We start with an antibody Fv of 229 residues, modelled against an Ada metal-binding domain-containing protein from Bacillales. It sits across an acidic helix and the neighbouring loops.

Here is the target: MTSNSKGESKTLKNRQWKAIYNNDRTYDGEFYYALSTTKTVCRPSCTSRTPNPKNVSIFSTVDEAIDQGFRPCNRCKPDQLEWI

And here is the starting design: VH: QVQLQQPGAELVKPGASVKLSCKASGYTFTKYYYHWVKQRPGRGLEWIGRIYAKDGKTAYNEKFKSKATLTVDKPSSTAYMALSSLTSADSAVYYCARSHPNGYTLFDYWGQGTTLTVSS VL: QAVVTQESALTTSPGETVTLTCRSSTGAITGRNYANWVQEKPDHLFTGLIGGTSNRAPGVPARFSGSLIGDKAALTITGGQTEDEAIYFCALRFGPNYVFGGGTKLTVL

Folding the sequences together gives this model.
Amino acid sequence: MTSNSKGESKTLKNRQWKAIYNNDRTYDGEFYYALSTTKTVCRPSCTSRTPNPKNVSIFSTVDEAIDQGFRPCNRCKPDQLEWI
Amino acid sequence: QVQLQQPGAELVKPGASVKLSCKASGYTFTKYYYHWVKQRPGRGLEWIGRIYAKDGKTAYNEKFKSKATLTVDKPSSTAYMALSSLTSADSAVYYCARSHPNGYTLFDYWGQGTTLTVSS
Amino acid sequence: QAVVTQESALTTSPGETVTLTCRSSTGAITGRNYANWVQEKPDHLFTGLIGGTSNRAPGVPARFSGSLIGDKAALTITGGQTEDEAIYFCALRFGPNYVFGGGTKLTVL
């Protein structure tokens, strides 16, 4: 996708779901998940209630999710990850 | 040493296209966004767009969607901006800048800029 | 079309505290605008100072801080120094786009 792409979400894979379900910090920064119900974007290690998989969309960067109108989660703060 | 290296100048004719380069060194190229910014004398700065080096996904300022195309070449750690159908309004200094893909975009390092002159 | 407005020029003295502001035509600036501050020194030398309202870039002196004050974004230089004489641009995010202000020329006398 090039200049006219709106940044599309990806479907949820088994490994991504396992990371979300287990709050797996090792996937933080690898992908982000967004919830249609709350209109929020989270990192995999987010300690919020485990979402219903039907409501989950996947993004490779938090910026893509923000561009699509999802708010960064106030609990896991996916837009404030420190980088090494 | 983090560096973003751009050619100092490009001279092109109206109606042509040009591909401006931004070569990164001193860090992992694929971890960053690369932004392009236009500066004309006395006109301040205009954000053109960004590209994520890891997956090539872009976002553009609507004003530049039909003018600019952003790409990356991972093997050479180089970001590119192609400008099409050039006119004198495209004469400007063009900067690349990087940011982490962490939502709060911080343009921490900038290239020295390429002066593009569109002249017959 | 958002218009981002900054003071055209400000003057300060070494050791003084000065605050530069950034205003949006669309209304109050919030954290969702991810205010960015960039310094331009002579010969087009650009350096990022602040992103996401208050996050200082590595190596930027602690005297530079970013905040929201009322409905504006602000860059505060606490104990300004002569080398801080420069043009300062703010940029605000609107959706996927950033819009730059016109820049503030800071003179340190």

Binder residues carry the label VH or VL, and numbering is sequential along each chain. Every structure and outcome we discuss is computed rather than measured.

On the helix, VH Arg50 forms a salt bridge with target Asp67, and VL Arg93 bridges both target Asp63 and Asp67. VH Tyr33 and Tyr52 lie against target Thr61, while the third VH binding loop, CDR-H3, rests on target Trp83. We compare each mutant with the current lead, the best design so far.

With VL p.Tyr34Phe/p.Arg93Ala installed, the Fv is predicted to be a far inferior binder. Phenylalanine lacks the hydroxyl of VL Tyr34, which hydrogen-bonds to target Asp79, and alanine cannot form the salt bridges to target Asp63 and Asp67. The mutant has no reliable placement, and either loss could be responsible. We keep the starting design.

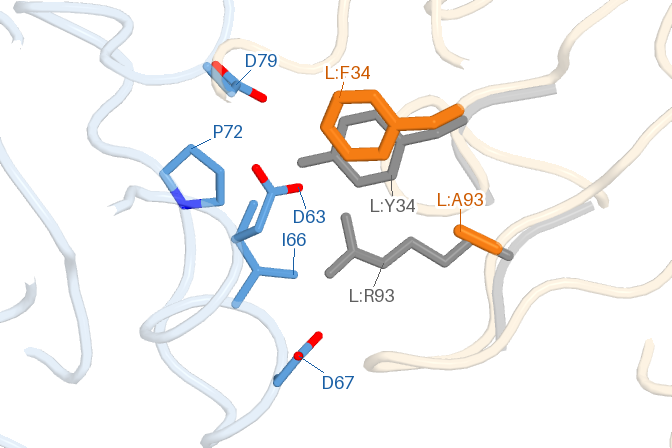
VL p.Tyr34Phe/p.Arg93Ala is overlaid on the earlier pose, with old side chains gray, new ones orange, and target residues, including Asp63, Asp67 and Asp79, blue. Dashes in these pictures mark polar contacts in a single prediction; the text goes by what most predictions agree on, which may be fewer bonds.

Under VH p.Asn102Trp/VL p.Pro96His, the modelled interface becomes weaker. In the current lead, VH Asn102 lies against target Trp83 and VL Pro96 grazes target Asp67. Both replacements are bulkier, so crowding is plausible, but the mutant's position is too uncertain to confirm it. Neither is kept.

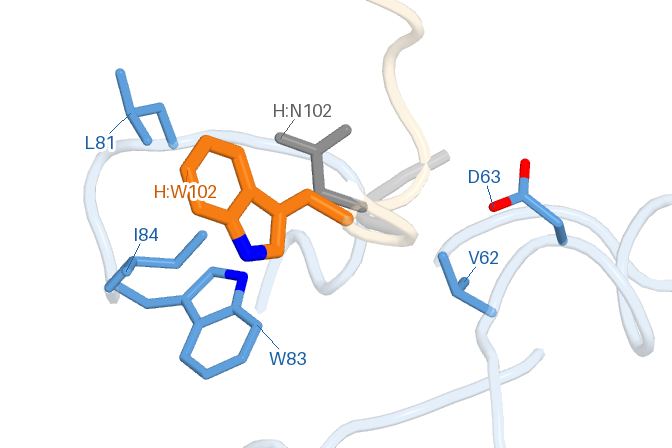
VH p.Asn102Trp is shown with target Asp63, Leu81 and Trp83.

VL p.Gly31Thr/p.Pro96Ser, within the binding loops, has a neutral influence on predicted binding. VL position 31 makes no consistent contact with either residue in place, and serine at VL 96 brushes target Asp67 much as proline does. The current lead stays.

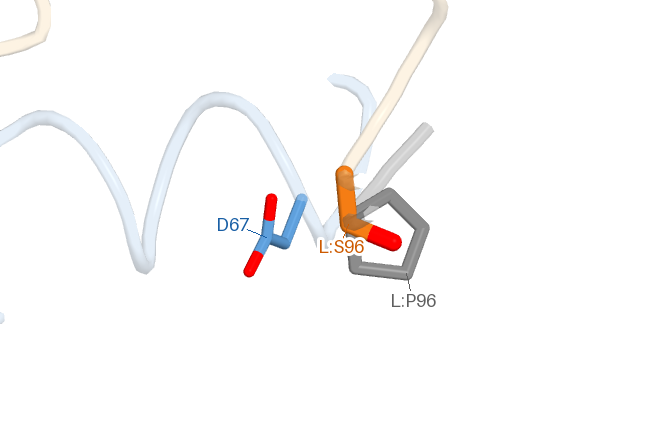
VL p.Pro96Ser appears beside target Asp67.

We next modify the binder through VH p.Lys57Arg/p.Thr58Ser, and its predicted affinity falls sharply. VH Lys57 forms a salt bridge with target Glu64 but also lies near target Lys10, while VH Thr58 only skims target Thr2. Arginine preserves the charge, so its shape may be the trouble, or serine may support the loop less well. With no dependable pose, we cannot tell, and we drop both.

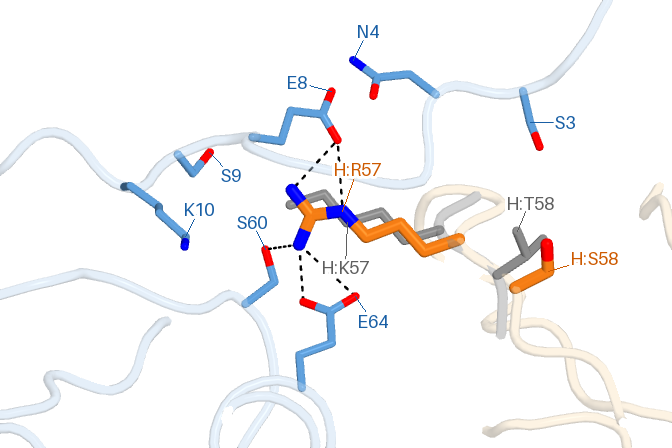
VH p.Lys57Arg/p.Thr58Ser is shown with target Lys10, Ser60 and Glu64.

The VH p.Tyr52Ser/p.Asp55Ser pair severely compromises computed affinity. It removes the ring that VH Tyr52 lays against target Thr61, along with the aspartate that hydrogen-bonds to target Ser60. The mutant cannot be placed with confidence, but two small serines probably leave this patch poorly filled. The current lead stands.

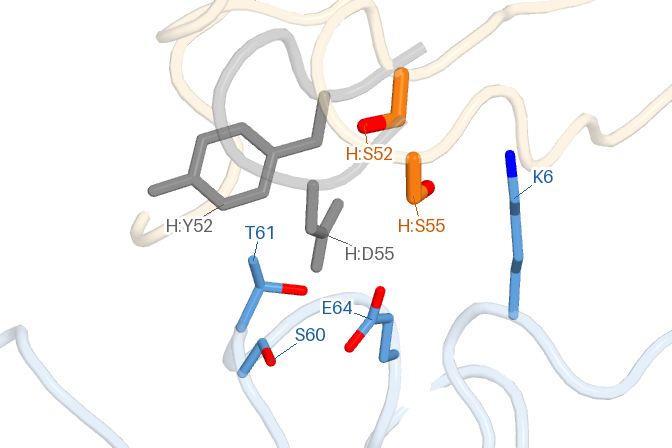
VH p.Tyr52Ser/p.Asp55Ser appears with target Ser60, Thr61 and Glu64.

The VH p.Asp55Asn/VL p.Pro96Ser mutant is predicted to be a better binder than the current lead. VH Asp55 hydrogen-bonds to target Ser60, but holds a negative charge near target Glu64. Asparagine, similar in size and neutral, hydrogen-bonds to that glutamate instead. VL Ser96 now settles against target Asp67. Elsewhere, VL Arg32 gains hydrogen bonds to target Asn74 and the Pro72 backbone, plus a salt bridge to target Asp79, while VH Lys57 loses its packing against target Glu64.

Since the serine also appeared in a neutral mutant, relief of charge repulsion is an attractive explanation, although neither substitution is tested alone. We carry both forward.

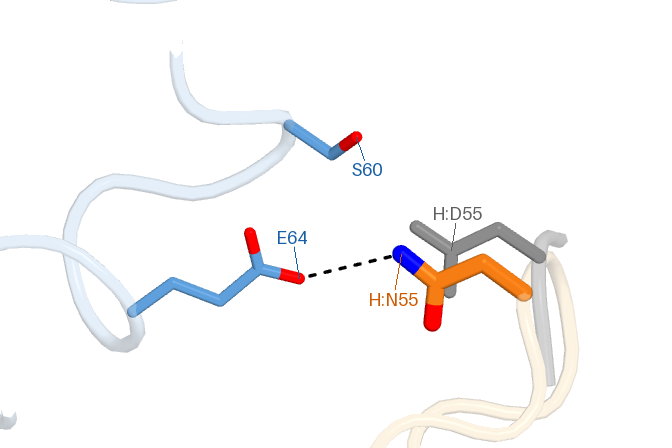
VH p.Asp55Asn is shown with target Ser60 and Glu64.

With VH p.His100Val/VH p.Tyr104Leu/VL p.Asn55Tyr installed, we have a superior binder in the prediction. Valine gives up the histidine's contact with target Trp83 and just reaches target Asp63. Leucine fits against target Asp79, where tyrosine only grazed target Asp79 and Leu81. VL position 55 has no stable contact before or after.

Nearby, VH Pro101 gains a backbone-to-backbone hydrogen bond with target Val62, and VH Asn102 bonds through its backbone to target Asp63 while leaning on target Asp79. Smaller side chains may let CDR-H3 seat better, outweighing the lost contacts of VH Asn55 with target Glu64 and VL Arg32 with target Pro72. All three substitutions join the current lead.

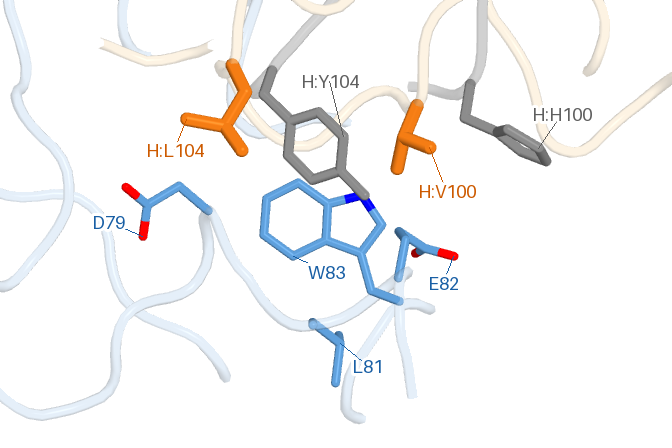
VH p.His100Val/p.Tyr104Leu appears with target Asp79, Leu81 and Trp83.

Under VH p.Lys54Arg/VL p.Ser96Gly, the computed interface becomes neither stronger nor weaker. Where lysine hardly reaches target Glu30, arginine lies against it and hydrogen-bonds to the backbone of target Gly29 and Glu30. Glycine, meanwhile, gives up most of the serine's contact with target Asp67. The gain and loss may cancel, and we adopt neither.

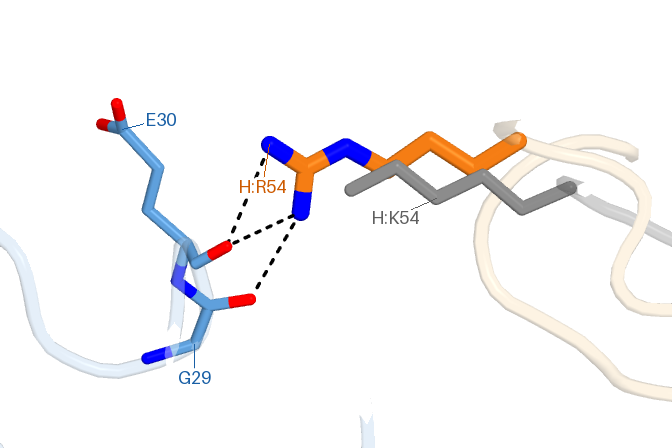
VH p.Lys54Arg is shown with target Gly29 and Glu30.

VH p.Pro101Asn/VL p.Tyr55Ile strongly disfavors binding in the model. VH Pro101 rests on target Thr61 and bonds to the backbone of target Val62, whereas asparagine merely skims that stretch. VH Asn102 loses its bond to target Asp63, and both it and VH Leu104 lose their packing against target Asp79. Isoleucine does meet target Leu81, and the contacts with target Glu64 and Pro72 return, but these apparently cannot compensate. Proline's rigidity may be what holds CDR-H3 in place. We keep the current lead.

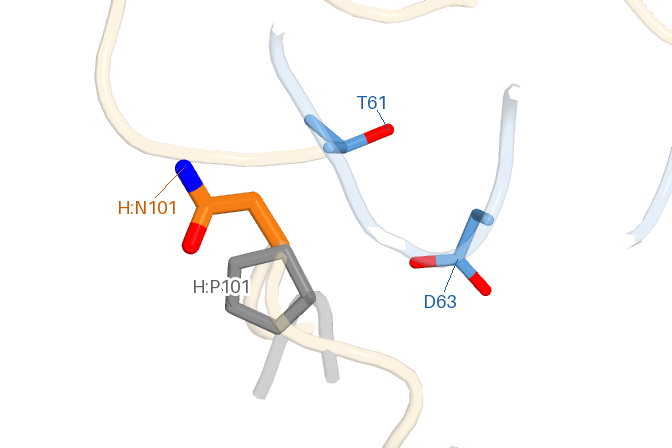
VH p.Pro101Asn appears with target Thr61 and Asp63.

Now the binder is modified through VH p.Arg50Asn/VL p.Tyr34Thr/VL p.Arg93Gly, and its expected affinity falls steeply. Both arginines facing target Asp67 disappear, along with the salt bridge to target Asp63 and the VL Tyr34 ring, which by now lies on target Ile66. No convincing pose emerges. Lost charge pairing is a likely contributor, and we discard the mutant.

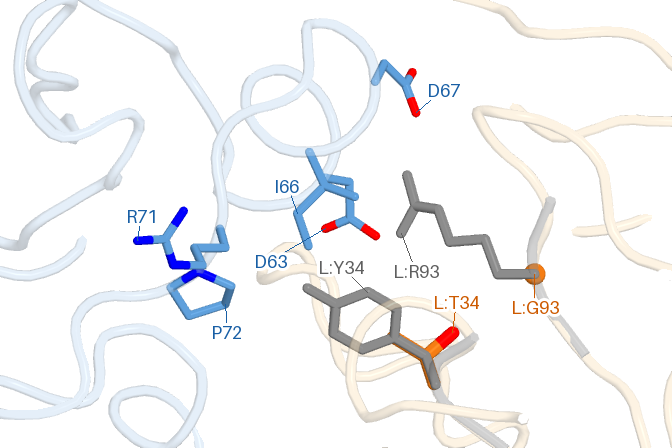
VL p.Tyr34Thr/p.Arg93Gly is overlaid on the earlier pose with target Asp63, Ile66 and Asp67.

The VH p.Tyr33Lys/VL p.Arg93Gln pair greatly compromises predicted affinity. VH Tyr33 hydrogen-bonds to target Thr61 and covers both it and target Asp63. A flexible lysine is unlikely to reproduce that fit, and glutamine cannot make the salt bridges of VL Arg93. The pose is unresolved, but positive charge alone seems insufficient without the proper placement. Neither substitution stays.

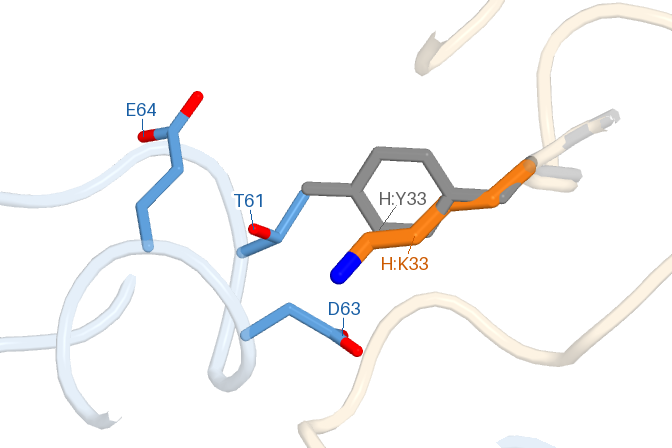
VH p.Tyr33Lys is overlaid on the earlier pose with target Thr61, Asp63 and Glu64.

With VH p.Arg50Gln/p.Gly103Asp installed, the Fv is computed to be a much inferior binder. Glutamine forfeits the salt bridge to target Asp67. Aspartate adds bulk and negative charge just where the VH Gly103 backbone bonds to target Asp63. Both plausibly work against an acidic helix, though we have no trustworthy pose to inspect. We retain the current lead.

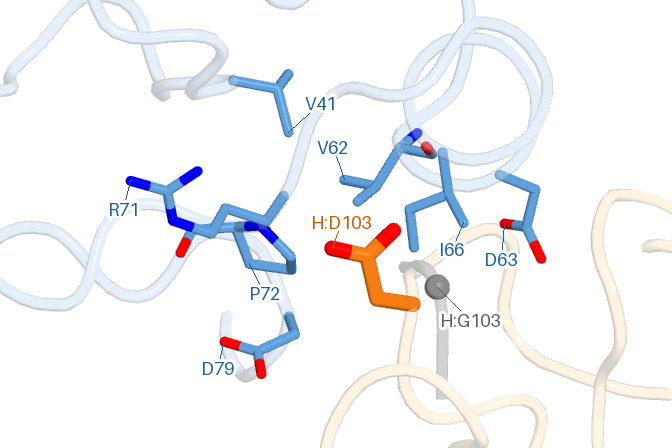
VH p.Gly103Asp is overlaid on the earlier pose with target Val62, Asp63, Ile66 and Asp79.

Under VH p.Asn102Ile/VL p.Tyr34Thr/VL p.Tyr55Phe, the predicted interface becomes far weaker. Isoleucine cannot make the asparagine's side-chain hydrogen bond to the backbone of target Asp79, and threonine offers target Ile66 less surface than tyrosine. VL Tyr55 has no lasting contact to lose. The mutant finds no clear position, so the first two are only suspects. We set all three aside.

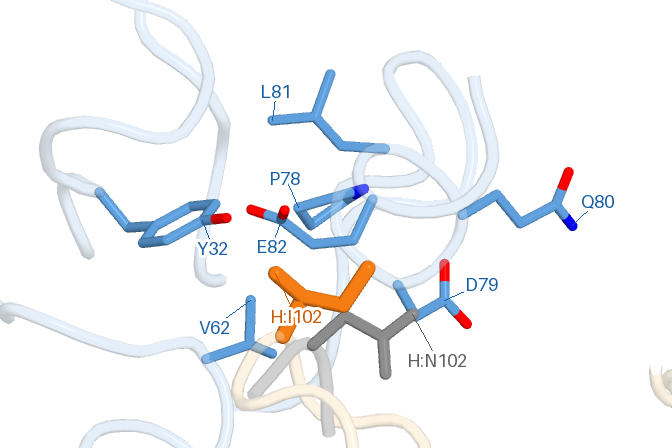
VH p.Asn102Ile is overlaid on the earlier pose with target Val62, Pro78 and Asp79.

VL p.Tyr55Phe/p.Gly95Arg has a neutral influence on modelled binding. Phenylalanine picks up contact with target Leu81. Arginine only brushes target Ile66 and Asp67, much as glycine brushed the latter, so its charge apparently goes unused. The current lead is unchanged.

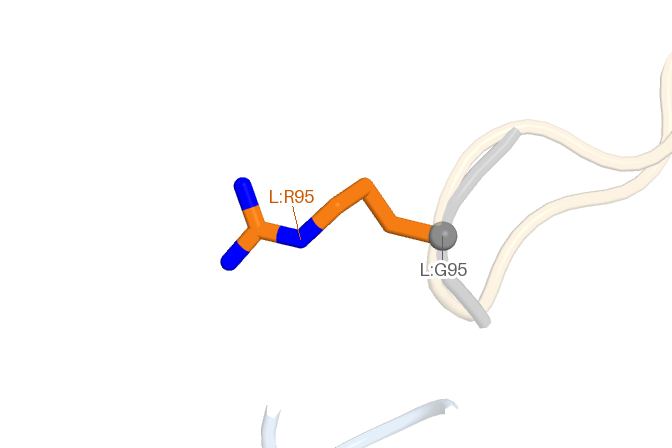
VL p.Gly95Arg is shown with the old binder overlaid on the new pose and no target residue near enough to draw.

Modified through VH p.Ser99Thr/p.Thr105Ser, the binder rises in predicted affinity. Neither position makes consistent contact with the target before or after, so the contacts do not explain the gain. An effect on the shape of CDR-H3 is possible. We keep both.

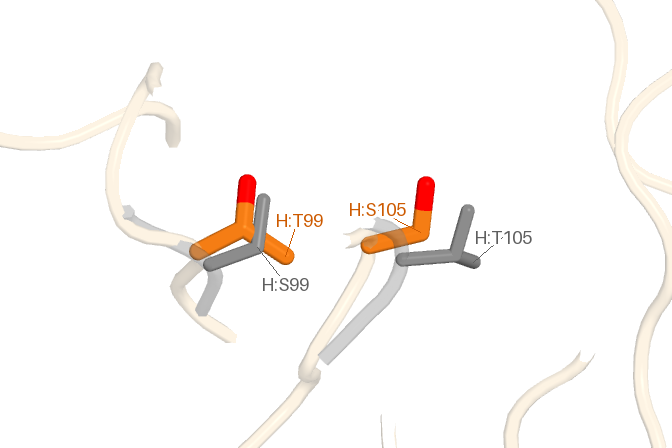
VH p.Ser99Thr/p.Thr105Ser is shown with no target residue near enough to draw.

That mutant is our best overall, carrying VH p.Asp55Asn/p.Ser99Thr/p.His100Val/p.Tyr104Leu/p.Thr105Ser and VL p.Asn55Tyr/p.Pro96Ser. It is predicted to bind far better than the starting design, with moderate confidence in the modelled interface.

Here is its sequence: VH: QVQLQQPGAELVKPGASVKLSCKASGYTFTKYYYHWVKQRPGRGLEWIGRIYAKNGKTAYNEKFKSKATLTVDKPSSTAYMALSSLTSADSAVYYCARTVPNGLSLFDYWGQGTTLTVSS VL: QAVVTQESALTTSPGETVTLTCRSSTGAITGRNYANWVQEKPDHLFTGLIGGTSYRAPGVPARFSGSLIGDKAALTITGGQTEDEAIYFCALRFGSNYVFGGGTKLTVL

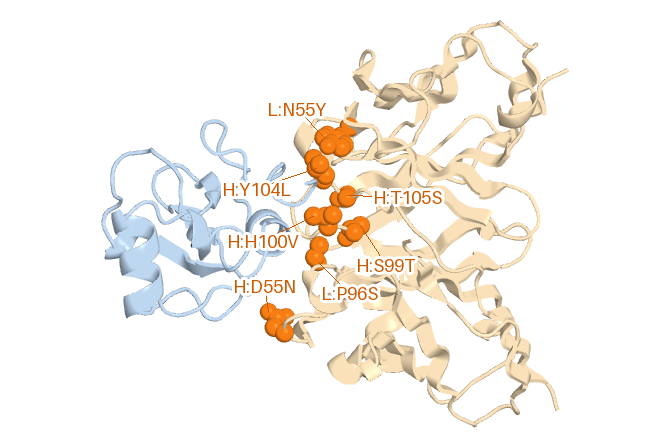
The whole final complex shows the target in pale blue and the binder in pale orange, with side chains that differ from the start as orange spheres.

So what does this target want? The predictions favor arginines at VH 50 and VL 93 facing the helix's aspartates, tyrosines at VH 33 and 52 around target Thr61, and a tyrosine at VL 34 on target Ile66. They favor a CDR-H3 that offers its backbone to target Val62 and Asp63 through VH Pro101, Asn102 and Gly103, flanked by valine and leucine, with threonine at VH 99 and serine at VH 105. They also favor neutral asparagine at VH 55, near target Glu64, together with serine at VL 96.

Because the substitutions come in groups, these individual preferences remain inferences. On that evidence, avoid stripping out the central arginines and tyrosines, disturbing the VH Lys57 and Thr58 pair, replacing the CDR-H3 proline, or adding bulk or negative charge at that loop's tip.